The target is a MEKHLA domain-containing protein from the Terrabacteria group: MIIKLYLLDKIKPKITEISFMIPPVPDTNNQFYLGHINLLRQSYERLIGKTFGPKDLTGLSLAQAIYKAPYVVVSHSTEPDPVFNYANLTAQKLFEFPWAEFCQLPSRQSAEVPNQMERQQLLDTVTRKGFIENYQGIRIAKSGRRFWIKNVTVWNLYDTDGIYQGQGAIYSHWETIG

The starting binder is an antibody Fv: VH: QVQLVQSGAEVKKPGSSVKVSCKASGGSIDPNFISWVRQAPGQGLEWMGWIFYLLRLTNYAQKFQGRVIITADESSNTAYMELNSLKSEDTAVYYCAKEDERLLLRLKGRNDFIFSIWGQGTMVTVSS VL: DIVLTQTPLSLPVSLGDQASISCRSSQSLLDSDGSNNRHWYLQKPGQSPKLLIYKISNRFSGVPDRFSGSGSGTDFTLKISRVEAEDLGVYFCSQVVKKPRVTFGAGTKLELK

This is the structural model for those sequences.
Amino acid sequence: MIIKLYLLDKIKPKITEISFMIPPVPDTNNQFYLGHINLLRQSYERLIGKTFGPKDLTGLSLAQAIYKAPYVVVSHSTEPDPVFNYANLTAQKLFEFPWAEFCQLPSRQSAEVPNQMERQQLLDTVTRKGFIENYQGIRIAKSGRRFWIKNVTVWNLYDTDGIYQGQGAIYSHWETIG
Amino acid sequence: QVQLVQSGAEVKKPGSSVKVSCKASGGSIDPNFISWVRQAPGQGLEWMGWIFYLLRLTNYAQKFQGRVIITADESSNTAYMELNSLKSEDTAVYYCAKEDERLLLRLKGRNDFIFSIWGQGTMVTVSS
Amino acid sequence: DIVLTQTPLSLPVSLGDQASISCRSSQSLLDSDGSNNRHWYLQKPGQSPKLLIYKISNRFSGVPDRFSGSGSGTDFTLKISRVEAEDLGVYFCSQVVKKPRVTFGAGTKLELK
């Protein structure tokens, strides 16, 4: 199994076998992936003009708060068929994927196939505006359980040089179907 | 199809400035990166810098840092390149270039500086 | 700064010949596995450059299949399997480097012997 490890690639760890390893769960030892959380926040604020996450927090406190937040935060990488590279605890519980499995999951596999036209409209809007708010759709947990996600914000991630780094999503509302 | 239409040729004296415009037509008001590239007579292509106006970010080649200013006007869908303190070696054709929106959409909004669309070029001649 | 060395600078050919043009980056591009931004352009006399190949090996729309690109590490190559009259002109390679700067090779003039 070959796994693209975007967060570890940005740190540029040496050695070939690390390139195939699943990144460790967010914890104090990796600062809850603070570098990635800063990417999410900076891109969100530059594109949308609103604060991502608790406005009074920065640094490790922010990264820990996002990981443990009662809302979903996910992101994926830059490949044509991108894989998730971050999922907070709430996302892991909602989708029934622990961190290790989530980081191997292609983003498209968490959504229903019949929604391809809606997915294309999302992609067009986000490409042109850099973000979309109030998106909704049906997602699929590991067990096959279906649920609506609602009032979703999706935004492109850009580093400080304007280079695309992937997409993030944040939402606090979902409803189980049937 | 997006087209880039540039302002006309200019003749300038050394020490002066030039401002070249690049108007996009047939595209959206939210363009991705627009780059400026010049070519002196008989010479190769030289990248000068870019603007990503969605984020109001610019980046300039080191050679032009301090002399070039790249801006954009969203309402007119036009980018500008201003080169100050002109010298005779600045005599060149100046191009604007950008990535095709269809490539951008296929690549999920990534900006890979695939210059699939070029303006017609603007000749700037610097002579005393 | 990273230099992009293009060879040859002049390539005289007869129609129907194979042609090969190479570019070499002065440094290994920093981890290009997720983004390999090396491209090829053709500029015919009196015209703006036109995109031929993007990201090493992808032919742009309308580019004939006699054009192909390949590359690994610091090197990438454009090949023309059978040169036609409309292929004459100056070929430029380009790459994107850290802190997204664009560099061009010096150009290769493909011309009749």
């Amino acid at each position: 199994m070959i796994i693209k490890l975007y967060l570890l690639d940005k740190i540029k760890p040496k050695i070939t076998e690390i390139s195939f390893m699943i990144p460790p769960v967010p914890d104090t030892n990796n600062q809850f992936y603070l570098g990635h959380i800063n990417l999410l926040r900076q891109s969100y604020e530059r594109l949308i003009g609103k604060t991502f996450g608790p406005k009074d927090l920065t640094g490790l406190s922010l990264a820990q708060a996002i990981y443990k937040a009662p809302y979903v935060v996910v992101s994926h990488s830059t490949e044509p068929d991108p894989v998730f590279n971050y999922a907070n605890l709430t996302a892991q519980k909602l989708f029934e994927f622990p961190w290790a499995e989530f980081c191997q999951l292609p983003s498209r596999q968490s959504a229903e196939v019949p929604n391809q036209m809606e997915r294309q409209q999302l992609l067009d809007t986000v490409t042109r505006k850099g973000f979309i708010e109030n998106y909704q759709g049906i997602r699929i947990a590991k067990s096959g359980r279906r649920f609506w996600i609602k009032n979703v914000t999706v935004w492109n991630l850009y580093d400080t040089d304007g280079i695309y780094q992937g997409q993030g999503a944040i939402y606090s509302h979902w409803e189980t179907i049937g | 199809q997006v087209q880039l239409v540039q302002s006309g040729a200019e003749v300038k004296k050394p020490g002066s400035s030039v401002k070249v415009s690049c108007k996009a037509s047939g595209g959206s008001i939210d363009p991705n990166f627009i780059s400026w590239v010049r070519q002196a007579p008989g010479q190769g292509l030289e990248w000068m810098g870019w603007i990503f106006y969605l984020l109001r970010l610019t980046n300039y080649a080191q050679k032009f840092q301090g002399r070039v200013i790249i801006t954009a006007d969203e309402s007119s869908n036009t980018a500008y390149m201003e080169l100050n303190s002109l010298k005779s070696e600045d005599t060149a054709v100046y191009y604007c270039a950008k990535e095709d929106e269809r490539l951008l959409l296929r690549l999920k909004g990534r900006n890979d500086f695939i210059f699939s669309i070029w303006g017609q070029g603007t000749m700037v001649t610097v002579s005393s | 700064d990273i230099v992009l060395t293009q060879t040859p600078l002049s390539l005289p050919v007869s129609l129907g010949d194979q042609a090969s043009i190479s570019c070499r980056s002065s440094q290994s591009l920093l981890d290009s596995d997720g983004s390999n931004n090396r491209h090829w352009y053709l500029q015919k006399p009196g015209q703006s450059p036109k995109l031929l190949i993007y990201k090493i090996s992808n032919r742009f729309s309308g580019v004939p299949d006699r054009f192909s690109g390949s590359g690994s590490g610091t090197d990438f190559t454009l090949k023309i399997s059978r040169v036609e009259a409309e292929d004459l002109g100056v070929y430029f390679c380009s790459q994107v480097v850290k802190k997204p700067r664009v560099t061009f090779g010096a150009g290769t003039k493909l011309e009749l012997k």

Binder residues are marked HC (heavy chain) or LC (light chain), and unmarked residues are the target's. Numbering is sequential along each chain.

The site spans helical patches around Arg46 and Thr127, the strand residue Tyr158, and loops around Thr78 and Gly162. All structures and binding effects here are model predictions, and experiments could show otherwise.

## Design 1

What does HC Arg110Leu do in CDR-H3? Predicted binding is reduced. The arginine hydrogen-bonds to the Thr78 backbone and rests against Tyr164. Leucine has no side-chain donor, and the model finds no reliable pose for this variant.

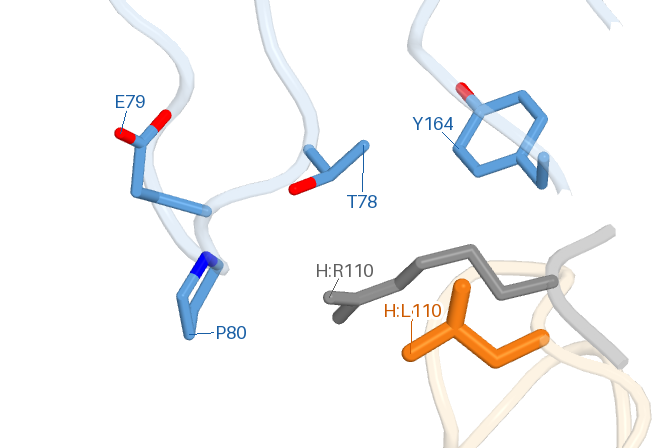
HC Arg110Leu near Thr78, Pro80 and Tyr164, with the old side chain gray, the new one orange and target residues blue. Each close-up shows one of several predicted models, with close polar atoms joined by dashes; the text counts only contacts that most of the models share.

## Design 2

How does HC Leu55Trp fare in CDR-H2? The calculation disfavors it. Leucine nestles against Arg46, Leu47 and Tyr158. A rigid indole may be too bulky here, though the variant's placement is too uncertain to tell.

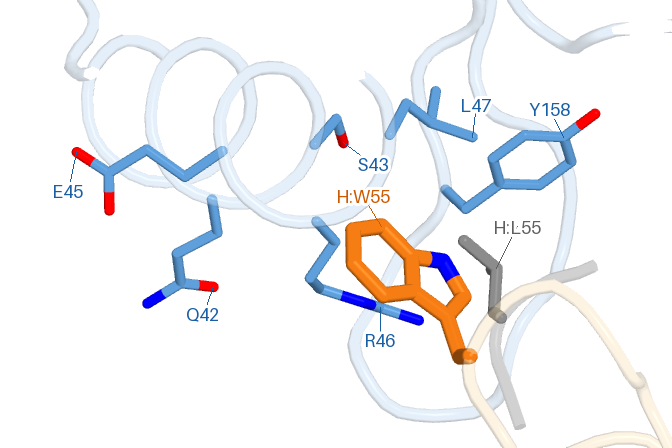
HC Leu55Trp, overlaid on the earlier pose, near Arg46, Leu47 and Tyr158.

## Design 3

What about HC Arg110Thr? The modelled interaction gets weaker, with no dependable pose. Threonine can donate a hydrogen bond but probably lacks arginine's reach toward Thr78 and Tyr164.

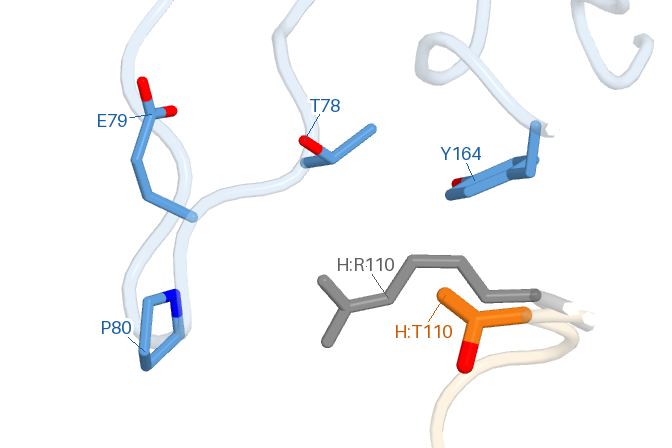
HC Arg110Thr near Thr78, Pro80 and Tyr164.

## Design 4

What follows from HC Leu55Gln? It is expected to hurt, and the pose is again uncertain. Glutamine is close to leucine in size, but its polar amide probably suits the nonpolar surfaces of Leu47 and Tyr158 poorly.

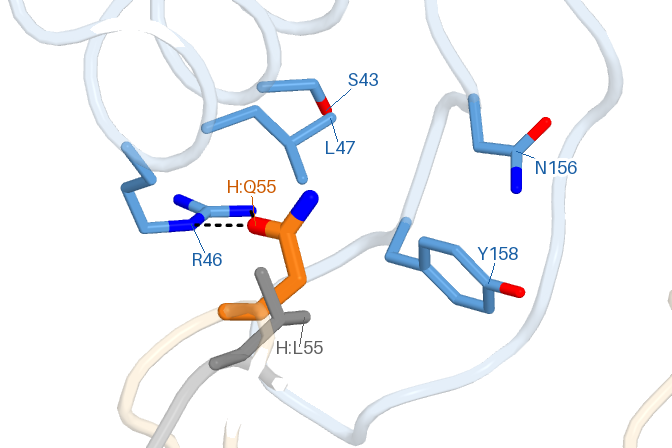
HC Leu55Gln near Arg46, Leu47 and Tyr158.

## Design 5

Does HC Lys108Arg matter in CDR-H3? Predicted binding is greatly improved, and this becomes the working design. Lysine only grazes Pro80, Pro82, Thr127 and Tyr164, whereas arginine lies against Pro82 and hydrogen-bonds through its backbone to Tyr164. Its broad guanidinium may fit well enough to offset the nearby positive charge of Arg119. Elsewhere, HC Trp50 meets Ile163 and HC Leu104 leaves Thr127.

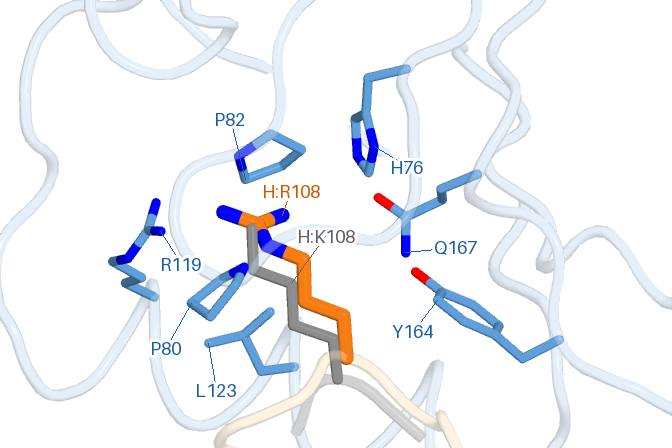
HC Lys108Arg near Pro80, Pro82, Arg119 and Tyr164.

## Design 6

How is HC Leu57Glu received in CDR-H2? The predicted effect is strongly negative. Leucine leans on Arg46, and the glutamate variant cannot be placed with confidence. Lost nonpolar contact or repulsion from nearby Asp161 could be responsible.

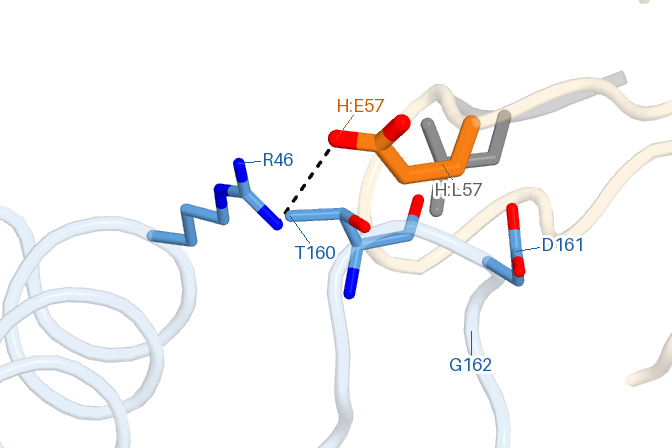
HC Leu57Glu near Arg46, Thr160 and Asp161.

## Design 7

What happens when HC Leu55Met joins LC Lys98Ser? The calculation favors the pair, and both enter the working design. Methionine keeps leucine's contacts and backbone hydrogen bond to Arg46, and also reaches Ser43, as might suit a flexible nonpolar chain. LC position 98 has no lasting target contact either way, but neither mutation can be credited alone. Among other changes, LC Lys99 and LC Pro100 meet Asp161, while HC Arg110 loses its bond to Thr78.

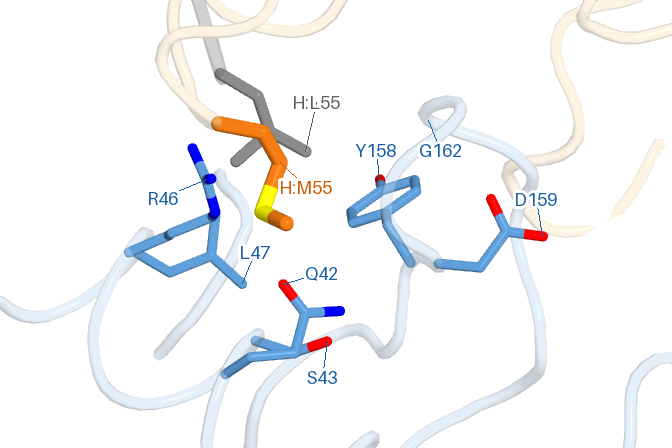
HC Leu55Met near Ser43, Arg46, Leu47 and Tyr158.

## Design 8

What does HC Arg110Leu do in this background? The modelled interaction gets much weaker. Both side chains touch Tyr164, and the Thr78 bond is already absent, so the contacts do not explain the drop.

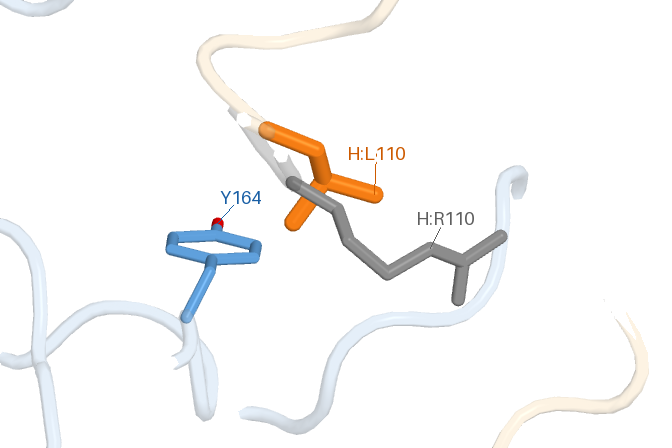
HC Arg110Leu beside Tyr164.

## Design 9

And HC Asp30Ser, in CDR-H1? It is expected to help and joins the working design. Neither residue touches the target consistently, so any cause is probably indirect, perhaps loop shape or the removal of a negative charge.

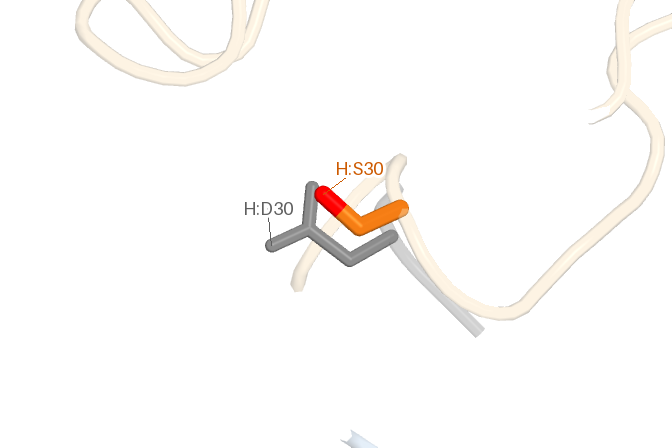
HC Asp30Ser, with no target residue close enough to draw.

## Design 10

How does the neighboring mutation HC Pro31Asp fare? Predicted binding is reduced. Proline sits against Arg128, while aspartate only brushes it and Thr127, and HC Leu105 loses Asp124. The ring's shape seems more useful here than an opposite charge.

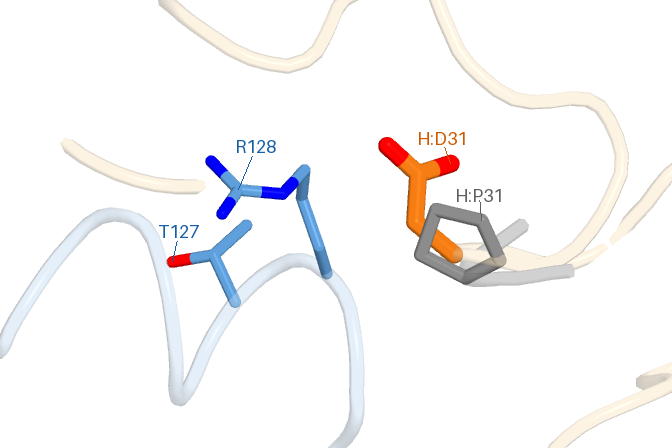
HC Pro31Asp near Thr127 and Arg128.

## Design 11

What comes of HC Gly109Ala with LC Lys99Tyr? The calculation strongly disfavors them. Glycine lightly touches Thr127 and Tyr158, and lysine lies against Asp161, but the variant has no trustworthy pose. An added methyl could crowd CDR-H3, or the lysine's charge could be missed; the pairing leaves this open.

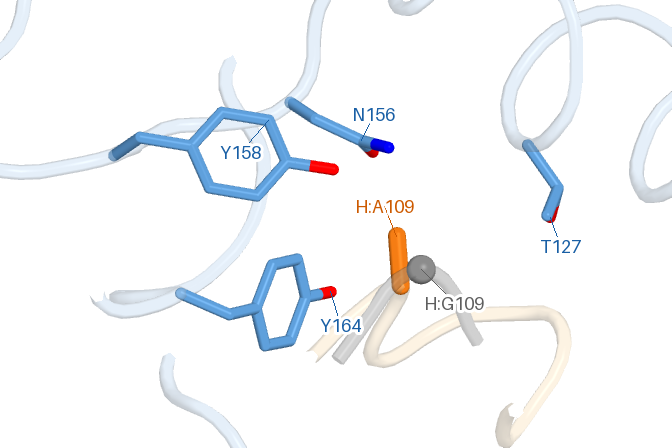
HC Gly109Ala, overlaid on the earlier pose, near Thr127, Tyr158 and Tyr164.

## Design 12

What is the effect of HC Phe33Lys in CDR-H1? The predicted effect is positive, and the working design takes it on. Like phenylalanine, lysine rests on Gly162, but it also hydrogen-bonds to that residue's backbone, which likely explains the gain. HC Leu54 picks up contact with Leu47 too.

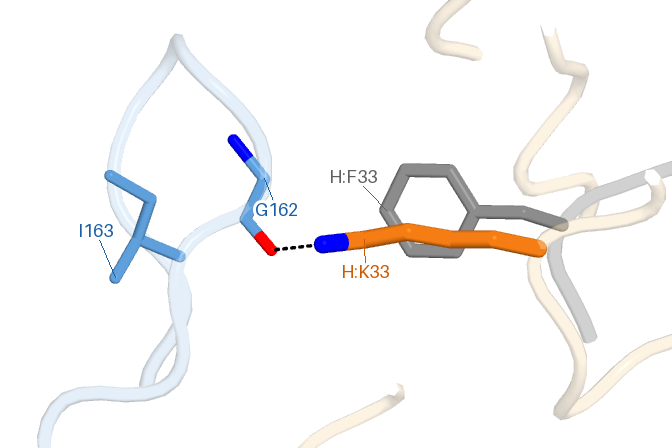
HC Phe33Lys near Gly162 and Ile163.

## Design 13

What does HC Leu104Ile change in CDR-H3? Predicted binding is sharply reduced. Leucine sits on Thr127, while isoleucine keeps no stable contact. The binder shifts, gaining contacts with Gly162 and Thr78, but HC Glu101 loses its salt bridge to Arg128 and HC Leu105 leaves Asp124 and Arg128. Branching nearer the backbone may unsettle the loop against this helix.

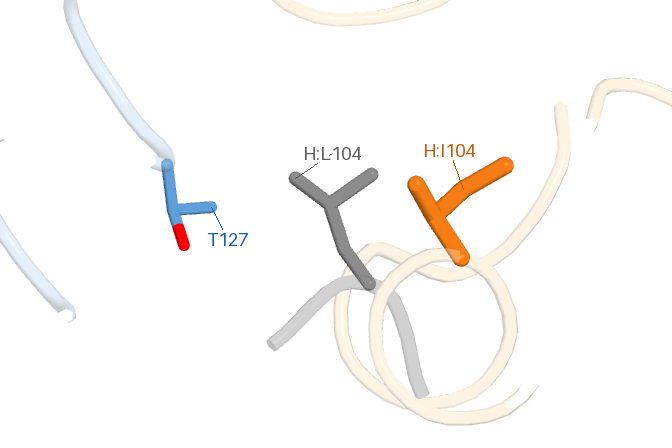
HC Leu104Ile beside Thr127.

## Design 14

How do HC Pro31Val and LC Pro100Val fare together? They are expected to hurt considerably. The valines keep the prolines' partners: Arg128 for HC, Asp161 and Ile163 for LC. Despite new contacts along the Asp161 loop, HC Leu105 loses Arg128 and HC Gly109 loses its backbone hydrogen bond to Tyr158. Either proline, or both, may help hold the loops in shape.

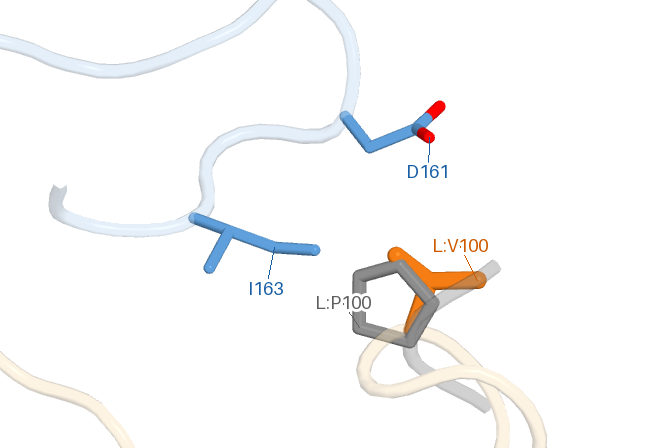
LC Pro100Val near Asp161 and Ile163.

## Design 15

What does HC Arg110Leu do in the current working design? The modelled interaction gets weaker. Tyr164 contact persists and HC Trp50 reaches Asp161, but HC Leu105 parts from Arg128 and HC Gly109 no longer bonds to Tyr158. Arginine may support the wider CDR-H3 arrangement.

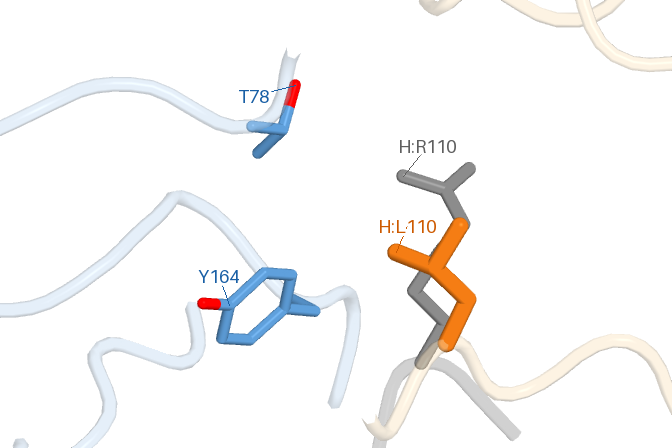
HC Arg110Leu near Thr78 and Tyr164.

## Design 16

What results from HC Pro31Ala with HC Arg108Lys? The predicted effect is strongly negative. Alanine still touches Arg128. Arginine by now hydrogen-bonds to the Pro80 backbone, whereas lysine merely skims Tyr164. HC Leu54, HC Leu104 and HC Leu105 also each lose a contact. This agrees with design 5, although the alanine may share the blame.

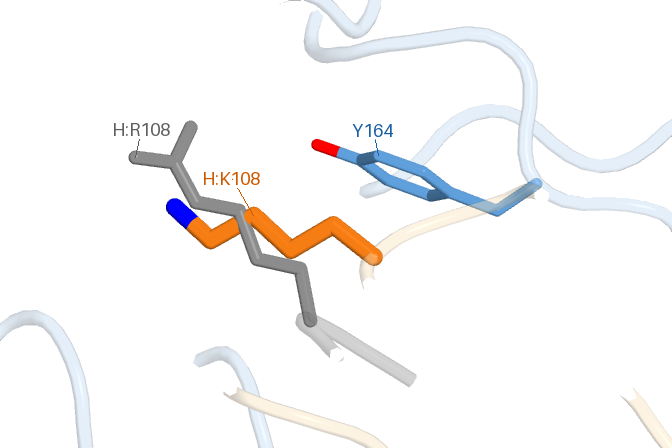
HC Arg108Lys beside Tyr164, with the old binder overlaid on the new pose.

## The overall result

Design 12 is the best, with a confidently modelled interface and predicted binding far above that of the start. It carries HC Asp30Ser, HC Phe33Lys, HC Leu55Met, HC Lys108Arg and LC Lys98Ser: VH: QVQLVQSGAEVKKPGSSVKVSCKASGGSISPNKISWVRQAPGQGLEWMGWIFYLMRLTNYAQKFQGRVIITADESSNTAYMELNSLKSEDTAVYYCAKEDERLLLRLRGRNDFIFSIWGQGTMVTVSS VL: DIVLTQTPLSLPVSLGDQASISCRSSQSLLDSDGSNNRHWYLQKPGQSPKLLIYKISNRFSGVPDRFSGSGSGTDFTLKISRVEAEDLGVYFCSQVVSKPRVTFGAGTKLELK

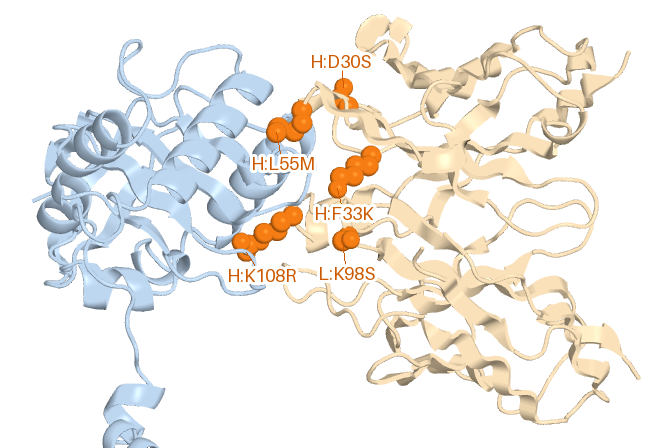
The final complex, with the target pale blue, the binder pale orange and mutated side chains as orange spheres.

## What the target wants

The predictions favor nonpolar side chains on both helical patches. HC Leu54 and HC Met55 cover Leu47, with the methionine also on Arg46 and HC Phe52 joining it at Tyr158. HC Leu104 and HC Leu105 cover Thr127, while HC Pro31 and the acidic HC Glu101 engage Arg128.

Along the target's loops, they favor long, basic side chains: HC Lys33 bonding to the Gly162 backbone, HC Arg108 to the Pro80 backbone, and HC Arg110 resting on Tyr164. HC Gly109 bonds to Tyr158 and LC Pro100 meets Asp161 and Ile163, though neither is tested alone.

The calculations argue against tryptophan or glutamine at HC 55, acidic residues at HC 30, 31 and 57, isoleucine at HC 104, lysine at HC 108, and leucine or threonine at HC 110.